The target is a bacterial DUF1801 domain-containing protein.

Target sequence: MTETRYGTFAELLADTNLEMRPVATALRELILDVHPEAVEVVRLGDRAATFGVGPKKMSEAHSYVLPYDNWVNLGFFWGANLDDPDSRLEGTGANMRHVKVRTLDEVADPTLRALIQEALAERQAAAGPTNGA

Starting binder: SWSKYITVIREEEEGRTFYSVWLKDGDQAALMILDEEEKTLDIEYSDAISEELVEKIEKFRKENPDASVDELLEFIDENL

In silico complex, binder last:
Amino acid sequence: MTETRYGTFAELLADTNLEMRPVATALRELILDVHPEAVEVVRLGDRAATFGVGPKKMSEAHSYVLPYDNWVNLGFFWGANLDDPDSRLEGTGANMRHVKVRTLDEVADPTLRALIQEALAERQAAAGPTNGA
Amino acid sequence: SWSKYITVIREEEEGRTFYSVWLKDGDQAALMILDEEEKTLDIEYSDAISEELVEKIEKFRKENPDASVDELLEFIDENL
């Protein structure tokens, strides 16, 4: 069992199948368009980039980009909490859900932006309007 | 032991342990999240593994609710 390694999105892409690099990049750009101030953490050991209100996974990340050989998962650590009127979400876990994205045309589907917006709102609400600590 | 067909990447964060389980021949098989306080294990299965294997894993979990993560990893490795 080994520990994860941190890196850059470019390093993640270097390990990504050539055909999936444009899809992964487009998903990253979509997430950053919804949340320009997202904290991006690339964990090379997980082969994924996470995006959140802070750098932590379950407590702070709303979305992630995880490339496979023939698709890219656009994922949500708390996807079970999201409104999903178009039944786009897949997943077997208690909380995590994802959408498999195979093409650039699929990234342009407005339902993906809507899911990212819901995920951001969910994590912002979960972090709460606390008075600090 | 569970090192025959899988590689596991582990990270601890805020009372959770993340296990990224990879097939030695390429794809991620699962992301597993252990909540150390609640002692609950959440698993997101990859579509790179068969529905038959997922069903075997979930049957094992139901029949062995006290199994450790190491025991589960050994089961997965043995059933690839």

All structures, and all verdicts on whether a change helps or hurts binding, are computed rather than measured.

Round 1 makes the change W22Y in the binder's second strand, where the tryptophan rests against target D46 and R47. In this variant, the predicted interaction is greatly weakened, so the starting design remains our baseline. No reliable bound arrangement emerges, which suggests that the smaller ring cannot replace tryptophan in these surroundings.

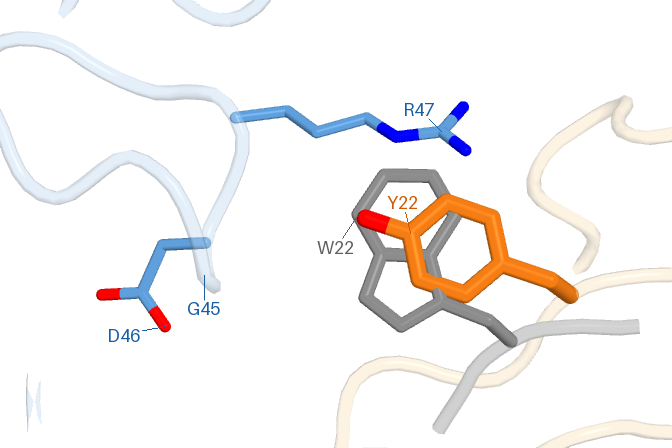
W22Y beside target G45, D46 and R47, with the old side chain gray, the new one orange and target residues blue. These views use one predicted model apiece and draw its polar contacts as dashes; the discussion ignores those that don't recur across predictions.

Round 2 tries E13Q in the first strand. The glutamate forms a salt bridge with target R43, touches K56 and hydrogen-bonds to the K57 backbone. The binder with E13Q is predicted to be comparable to the baseline, which stays. Glutamine loses only the salt bridge, so this negative charge appears dispensable.

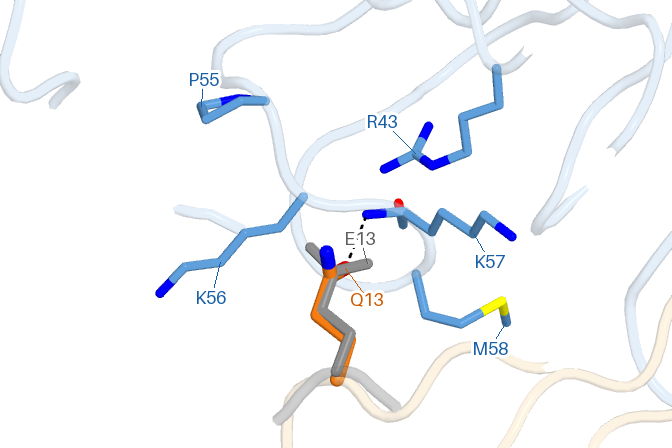
E13Q with target R43, K56 and K57.

Round 3 tests R10L, also in the first strand, where arginine touches target M1, pairs backbones with T2 and forms a salt bridge with E3. Against the baseline, a large predicted advantage goes to the variant, and R10L is carried forward. Leucine keeps the first two contacts, while binder S20 and W22 gain hydrogen bonds to the target G45 backbone. Some other contacts disappear, so the benefit may come from the binder settling differently.

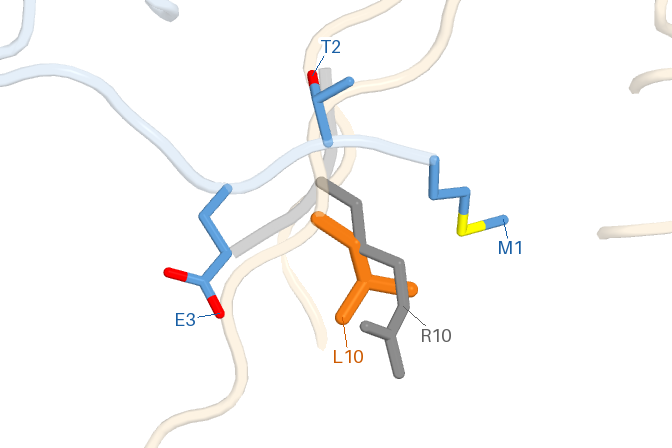
R10L with target M1, T2 and E3.

Round 4 combines E11R+E14D+D47S. Binder E11 forms salt bridges with target R43 and K57; in the binder's loops, E14 engages target K56 and S59, and D47 meets target Y68, D69 and W71. Carrying these changes, the binder is expected to bind far worse, and they are dropped. Its placement is uncertain. Arginine facing two positive residues is a plausible cause, though not an isolated one.

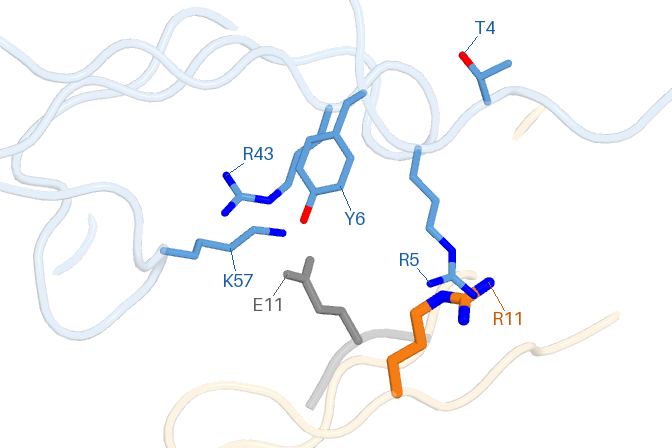
E11R with target T4, R43 and K57.

Round 5 is L10I+R16V+E44L. Binder L10 lies along target M1 and T2, R16 touches target M58, and E44, in the fourth strand, hydrogen-bonds to target Y64, Y68 and N73. When you put these in, predicted affinity falls sharply, and the baseline stands. Valine still reaches target M58, but isoleucine loses the backbone pairing and leucine cannot make glutamate's hydrogen bonds. Either loss could matter.

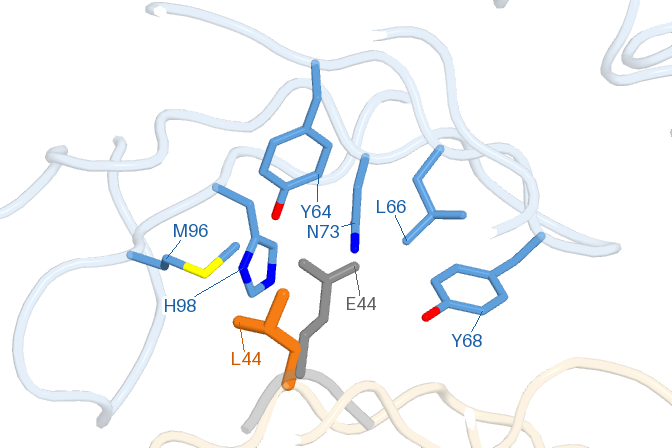
E44L with target Y64, Y68, N73 and H98.

Round 6 brings W22Y+L31Y+S46G. Binder W22 now contacts target G45 and R47, third-strand L31 sits against target D46 and L66, and loop residue S46 touches target Y68. In this variant, the modelled interaction is strengthened, and all three changes join the baseline. Binder Y31 adds contact with target M96 and a hydrogen bond to K57, Y22 keeps the bond to target G45, and G46 hardly reaches the target. The Y31 contacts may help, but the credit cannot be divided. Notice that W22Y, costly in round 1, is accommodated in this new context.

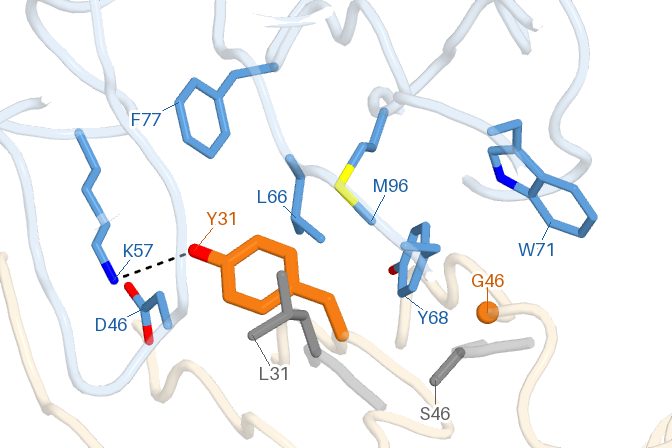
L31Y and S46G with target D46, K57, L66, Y68 and M96.

Round 7 makes D42Y in the fourth strand. The aspartate nestles against the target's G93 to M96 loop, hydrogen-bonding to the backbones of A94, N95 and M96. The binder with D42Y is predicted to be far weaker and is set aside. Tyrosine bonds to target Y64 and H98 instead, apparently a poor exchange for a small carboxylate's hold on the loop.

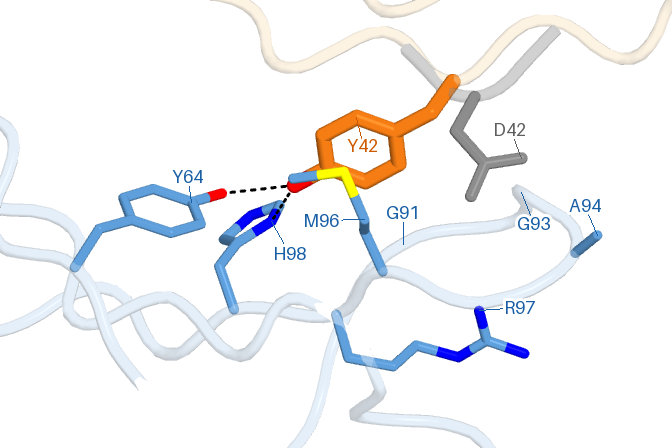
D42Y with target Y64, G93, M96 and H98.

Round 8 pairs E14T+D42F, replacing the partners of target K56 and S59 and of the target's G93 loop. The baseline keeps a wide predicted advantage. The variant has no dependable docking, perhaps because threonine cannot form a salt bridge and the phenylalanine ring lacks hydrogen-bonding groups.

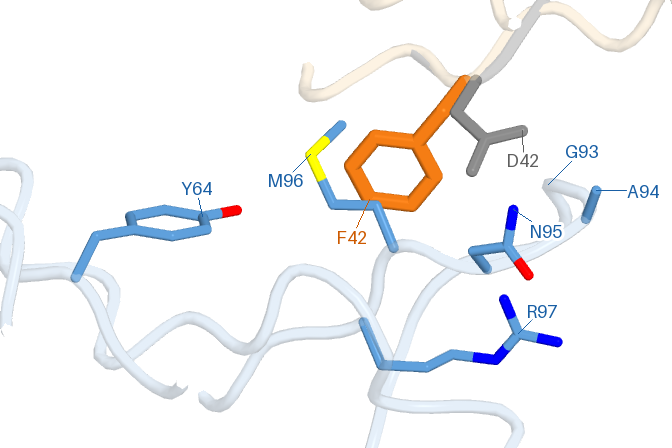
D42F laid onto the earlier design's pose, with target G93, A94, N95 and M96.

Round 9, E14Q+D42G+E44M, alters those same positions plus the glutamate that bonds to target Y64, Y68 and N73. Carrying these, the binder is expected to bind far worse, so the baseline stays. No clear complex is predicted. Three carboxylates vanish together, and we cannot tell which matters most.

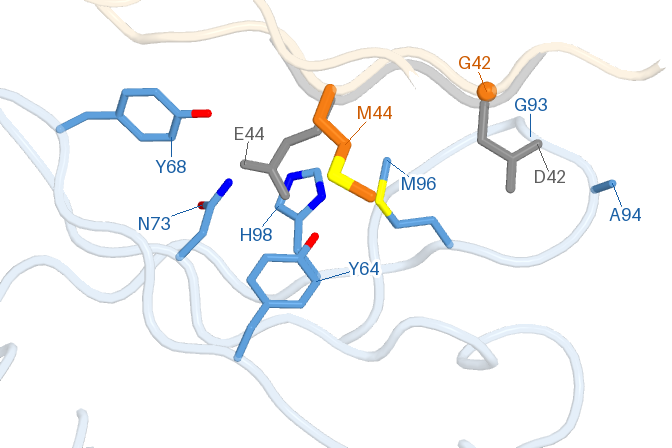
E44M and D42G laid onto the earlier pose, with target Y64, Y68, N73 and A94.

Round 10 tries I43V+D47P. Binder I43 only grazes target M96, whereas D47 hydrogen-bonds to target D69 and N70 and leans on W71. With both changes in, computed affinity drops steeply, and neither is kept. Valine grazes the target as before, while proline touches target Y68 and W71 without hydrogen bonds. Those lost bonds, or a stiffened loop, seem the likelier cause.

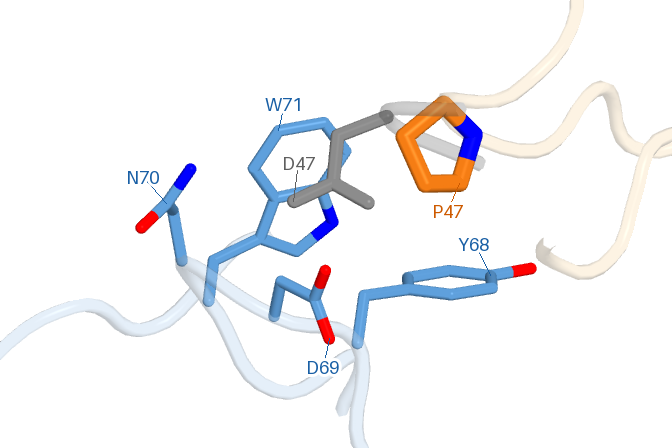
D47P with target Y68, D69, N70 and W71.

Round 11 tests D42L alone, at the aspartate holding the target's A94 to M96 backbone. In this variant, the predicted interaction is greatly weakened, leaving the baseline unchanged. No trustworthy placement is found. Leucine is roughly aspartate's shape, which suggests that the site needs polar atoms as well as a fit.

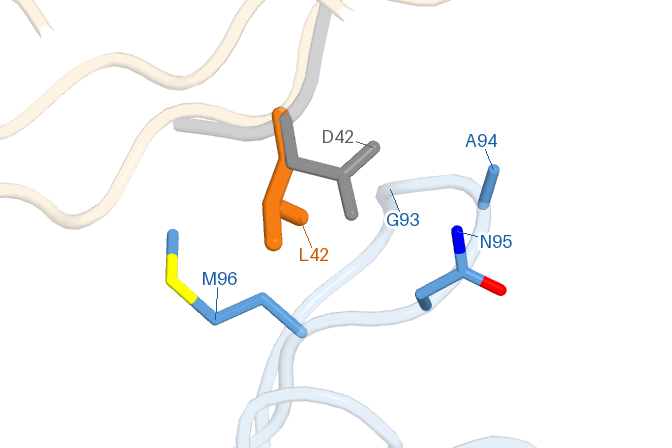
D42L laid onto the earlier pose, with target G93, A94, N95 and M96.

Round 12 makes E13R, where glutamate touches target K56 and bonds to the K57 backbone. The binder with E13R is predicted to be much weaker and is discarded. Arginine bonds to target T4 but sits near the positive R43 and K57, and binder E11 and E14 lose salt bridges. Since glutamine is tolerated in round 2, repulsion is the likely problem.

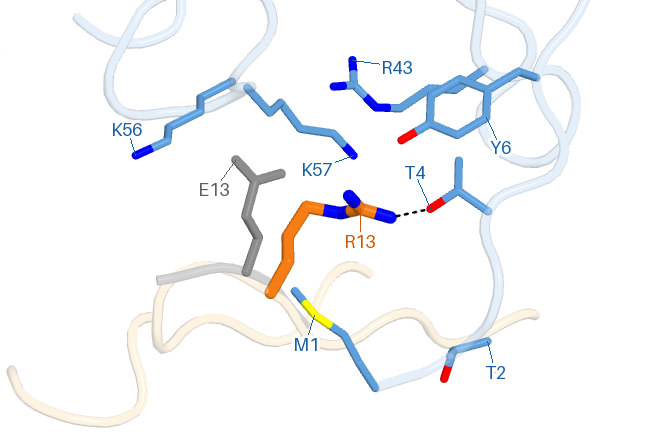
E13R with target T4, R43, K56 and K57.

Round 13 is E14Q+E44Y, changing the glutamates that face target K56 and S59 and target Y64, Y68 and N73. The computed comparison strongly favors the baseline. The variant cannot be placed reliably; lost charge or a bulky ring at a polar site could be responsible.

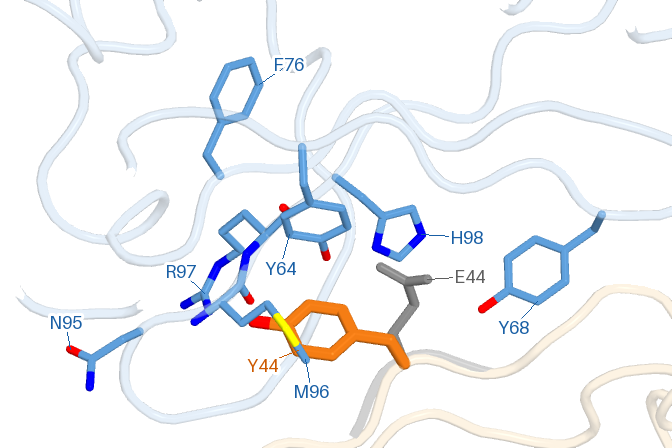
E44Y laid onto the earlier pose, with target Y64, Y68 and H98.

Round 14 combines R16V+Y22T+G46V. Binder R16 touches target M58, Y22 holds target G45 and R47, and G46 skims target Y68 and W71. Carrying these, the binder is expected to bind far worse, and none is retained. Its bound position is unclear. Threonine may be too short to replace the ring, although the other changes could contribute.

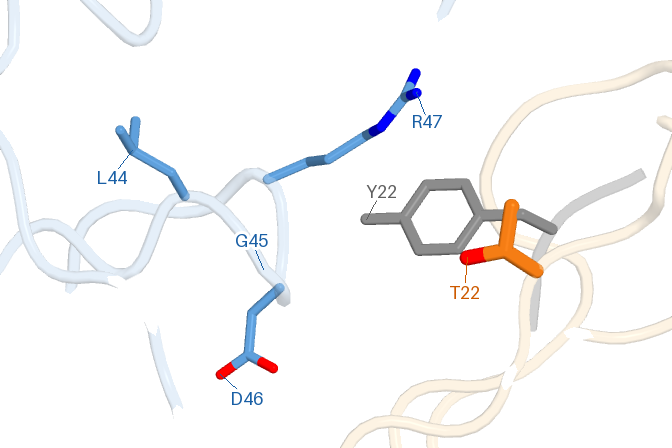
Y22T with target G45, D46 and R47.

Round 15 tries F18M+D42W. Second-strand F18 lies against target K57 and M58, and D42 grips the target's G93 loop. When you make both changes, predicted affinity falls far below the baseline, which stays. There is no convincing complex to inspect. The result fits the other D42 replacements, leaving the effect of F18M unknown.

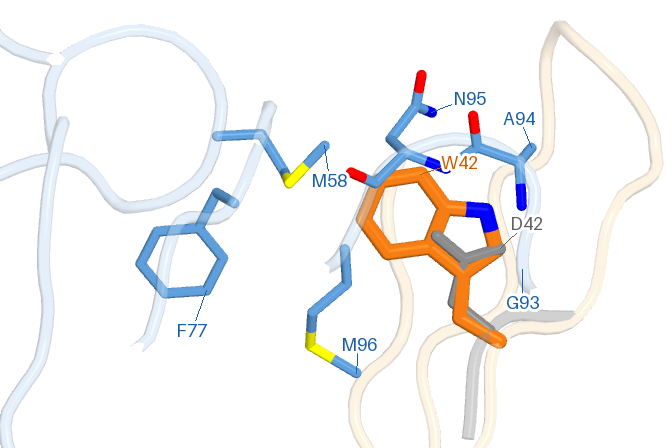
D42W laid onto the earlier pose, with target G93, A94, N95 and M96.

Round 16 changes loop residues with W2Y+D27S+Q28R. Binder W2 has no lasting contact, D27 sits near the like-charged target D69, and Q28 bonds to the target D46 backbone and touches Y68. In this variant, the predicted interaction is about preserved, and the baseline is retained. Serine removes the charge conflict and arginine adds contact with target L66, with no evident net benefit.

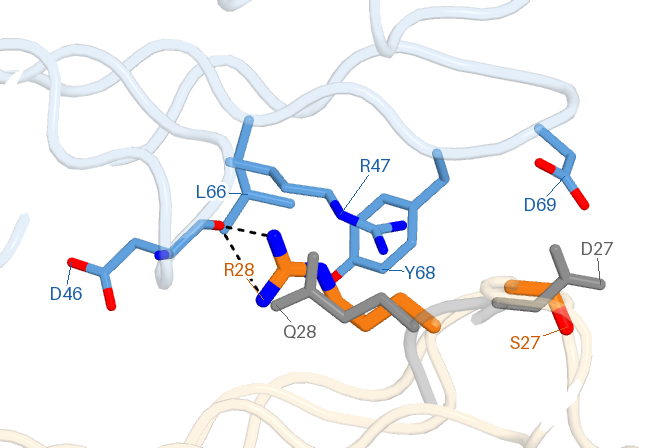
Q28R and D27S with target D46, L66, Y68 and D69.

Round 17 is G26S+Y31I+D42K. Binder G26 bonds through its backbone to target R47, Y31 contacts target D46, K57, L66 and M96, and D42 holds the target's G93 loop. This binder is predicted to be far weaker and is dropped. It finds no well-defined position. Lysine cannot accept backbone hydrogen bonds as aspartate does, but the blame may be shared.

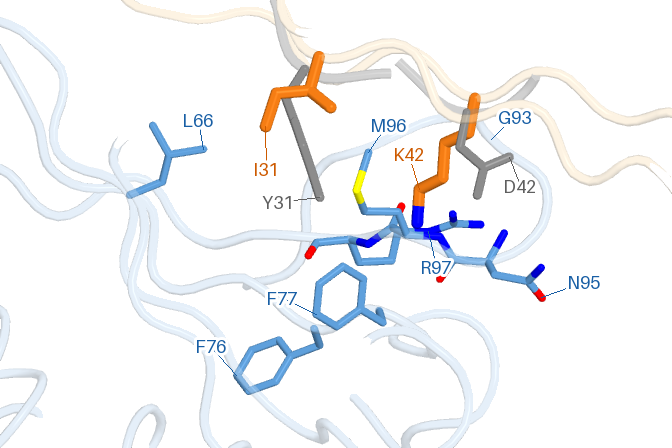
Y31I and D42K laid onto the earlier pose, with target L66, G93, N95 and M96.

Round 18 pairs R16Y+D27S. The second-strand arginine touches target M58, and the aspartate lies near target D69. Against the baseline, the predicted advantage goes to the variant, and both changes are carried forward. Tyrosine stays on target M58, now joined by binder I33, and serine removes a like-charge pairing, although binder E14 loses its salt bridge. An aromatic ring may suit methionine better, but neither change is tested alone.

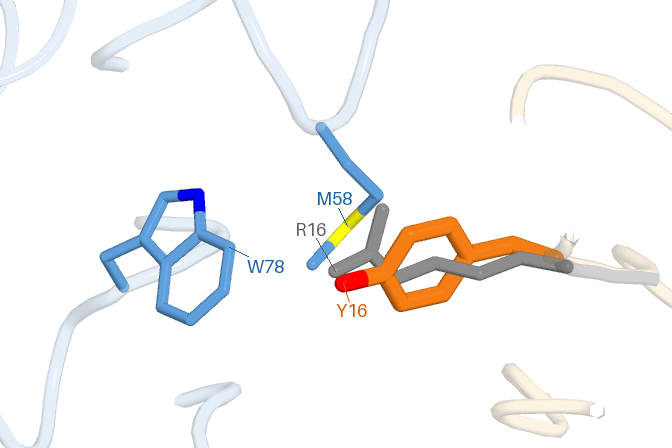
R16Y with target M58 and W78.

Round 19 tests E14W+I33W. Binder E14 touches target K56 and bonds to S59, while third-strand I33 fits against target M58, F77 and M96. Carrying both tryptophans, the binder is expected to bind far worse, and the baseline stands. Binder W14 moves to target D46, A48, Y64 and F77, and W33 retains only target M58, suggesting that the added bulk displaces the binder.

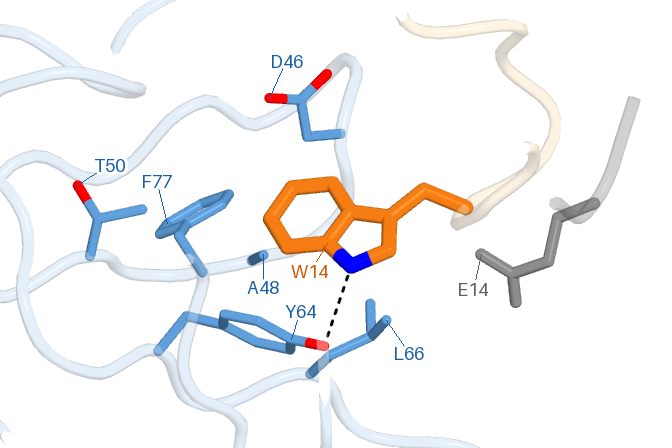
E14W with the old binder laid onto the new pose, showing target D46, A48, Y64 and F77.

The best design overall comes from round 18. It carries R10L+R16Y+W22Y+D27S+L31Y+S46G and is predicted to bind far better than the start, with a confidently modelled interface.

Final binder: SWSKYITVILEEEEGYTFYSVYLKDGSQAAYMILDEEEKTLDIEYGDAISEELVEKIEKFRKENPDASVDELLEFIDENL

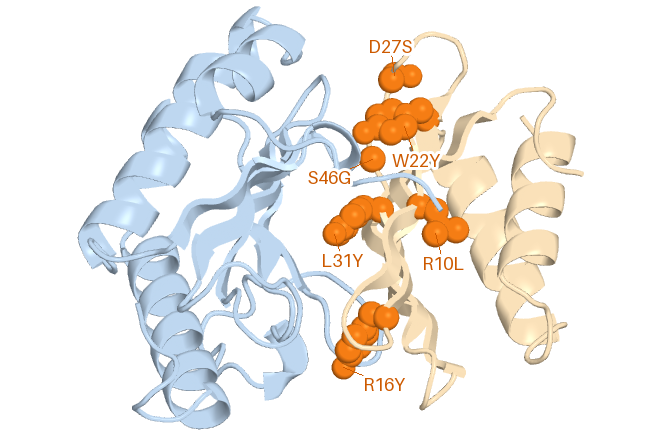
The final complex, with the target pale blue, the binder pale orange and side chains that differ from the start as orange spheres.

The predictions favor a binder with precisely placed acidic side chains. The clearest case is aspartate at binder position 42, against the target's A94 to M96 backbone. Combined changes also support keeping E44 by target Y64, Y68 and N73, E11 by target R43 and K57, E14 by target K56 and S59, and D47 by target N70.

Around these, the predictions favor leucine over arginine at binder position 10. The preferred design also covers target M58 with Y16, F18 and I33, and uses tyrosines at 22 and 31 that both pack and hydrogen-bond, though their individual benefits are not established. Avoid positive charge at binder position 13 and probably 11, hydrophobic or aromatic replacements at 42 and probably 44, and paired tryptophans at 14 and 33.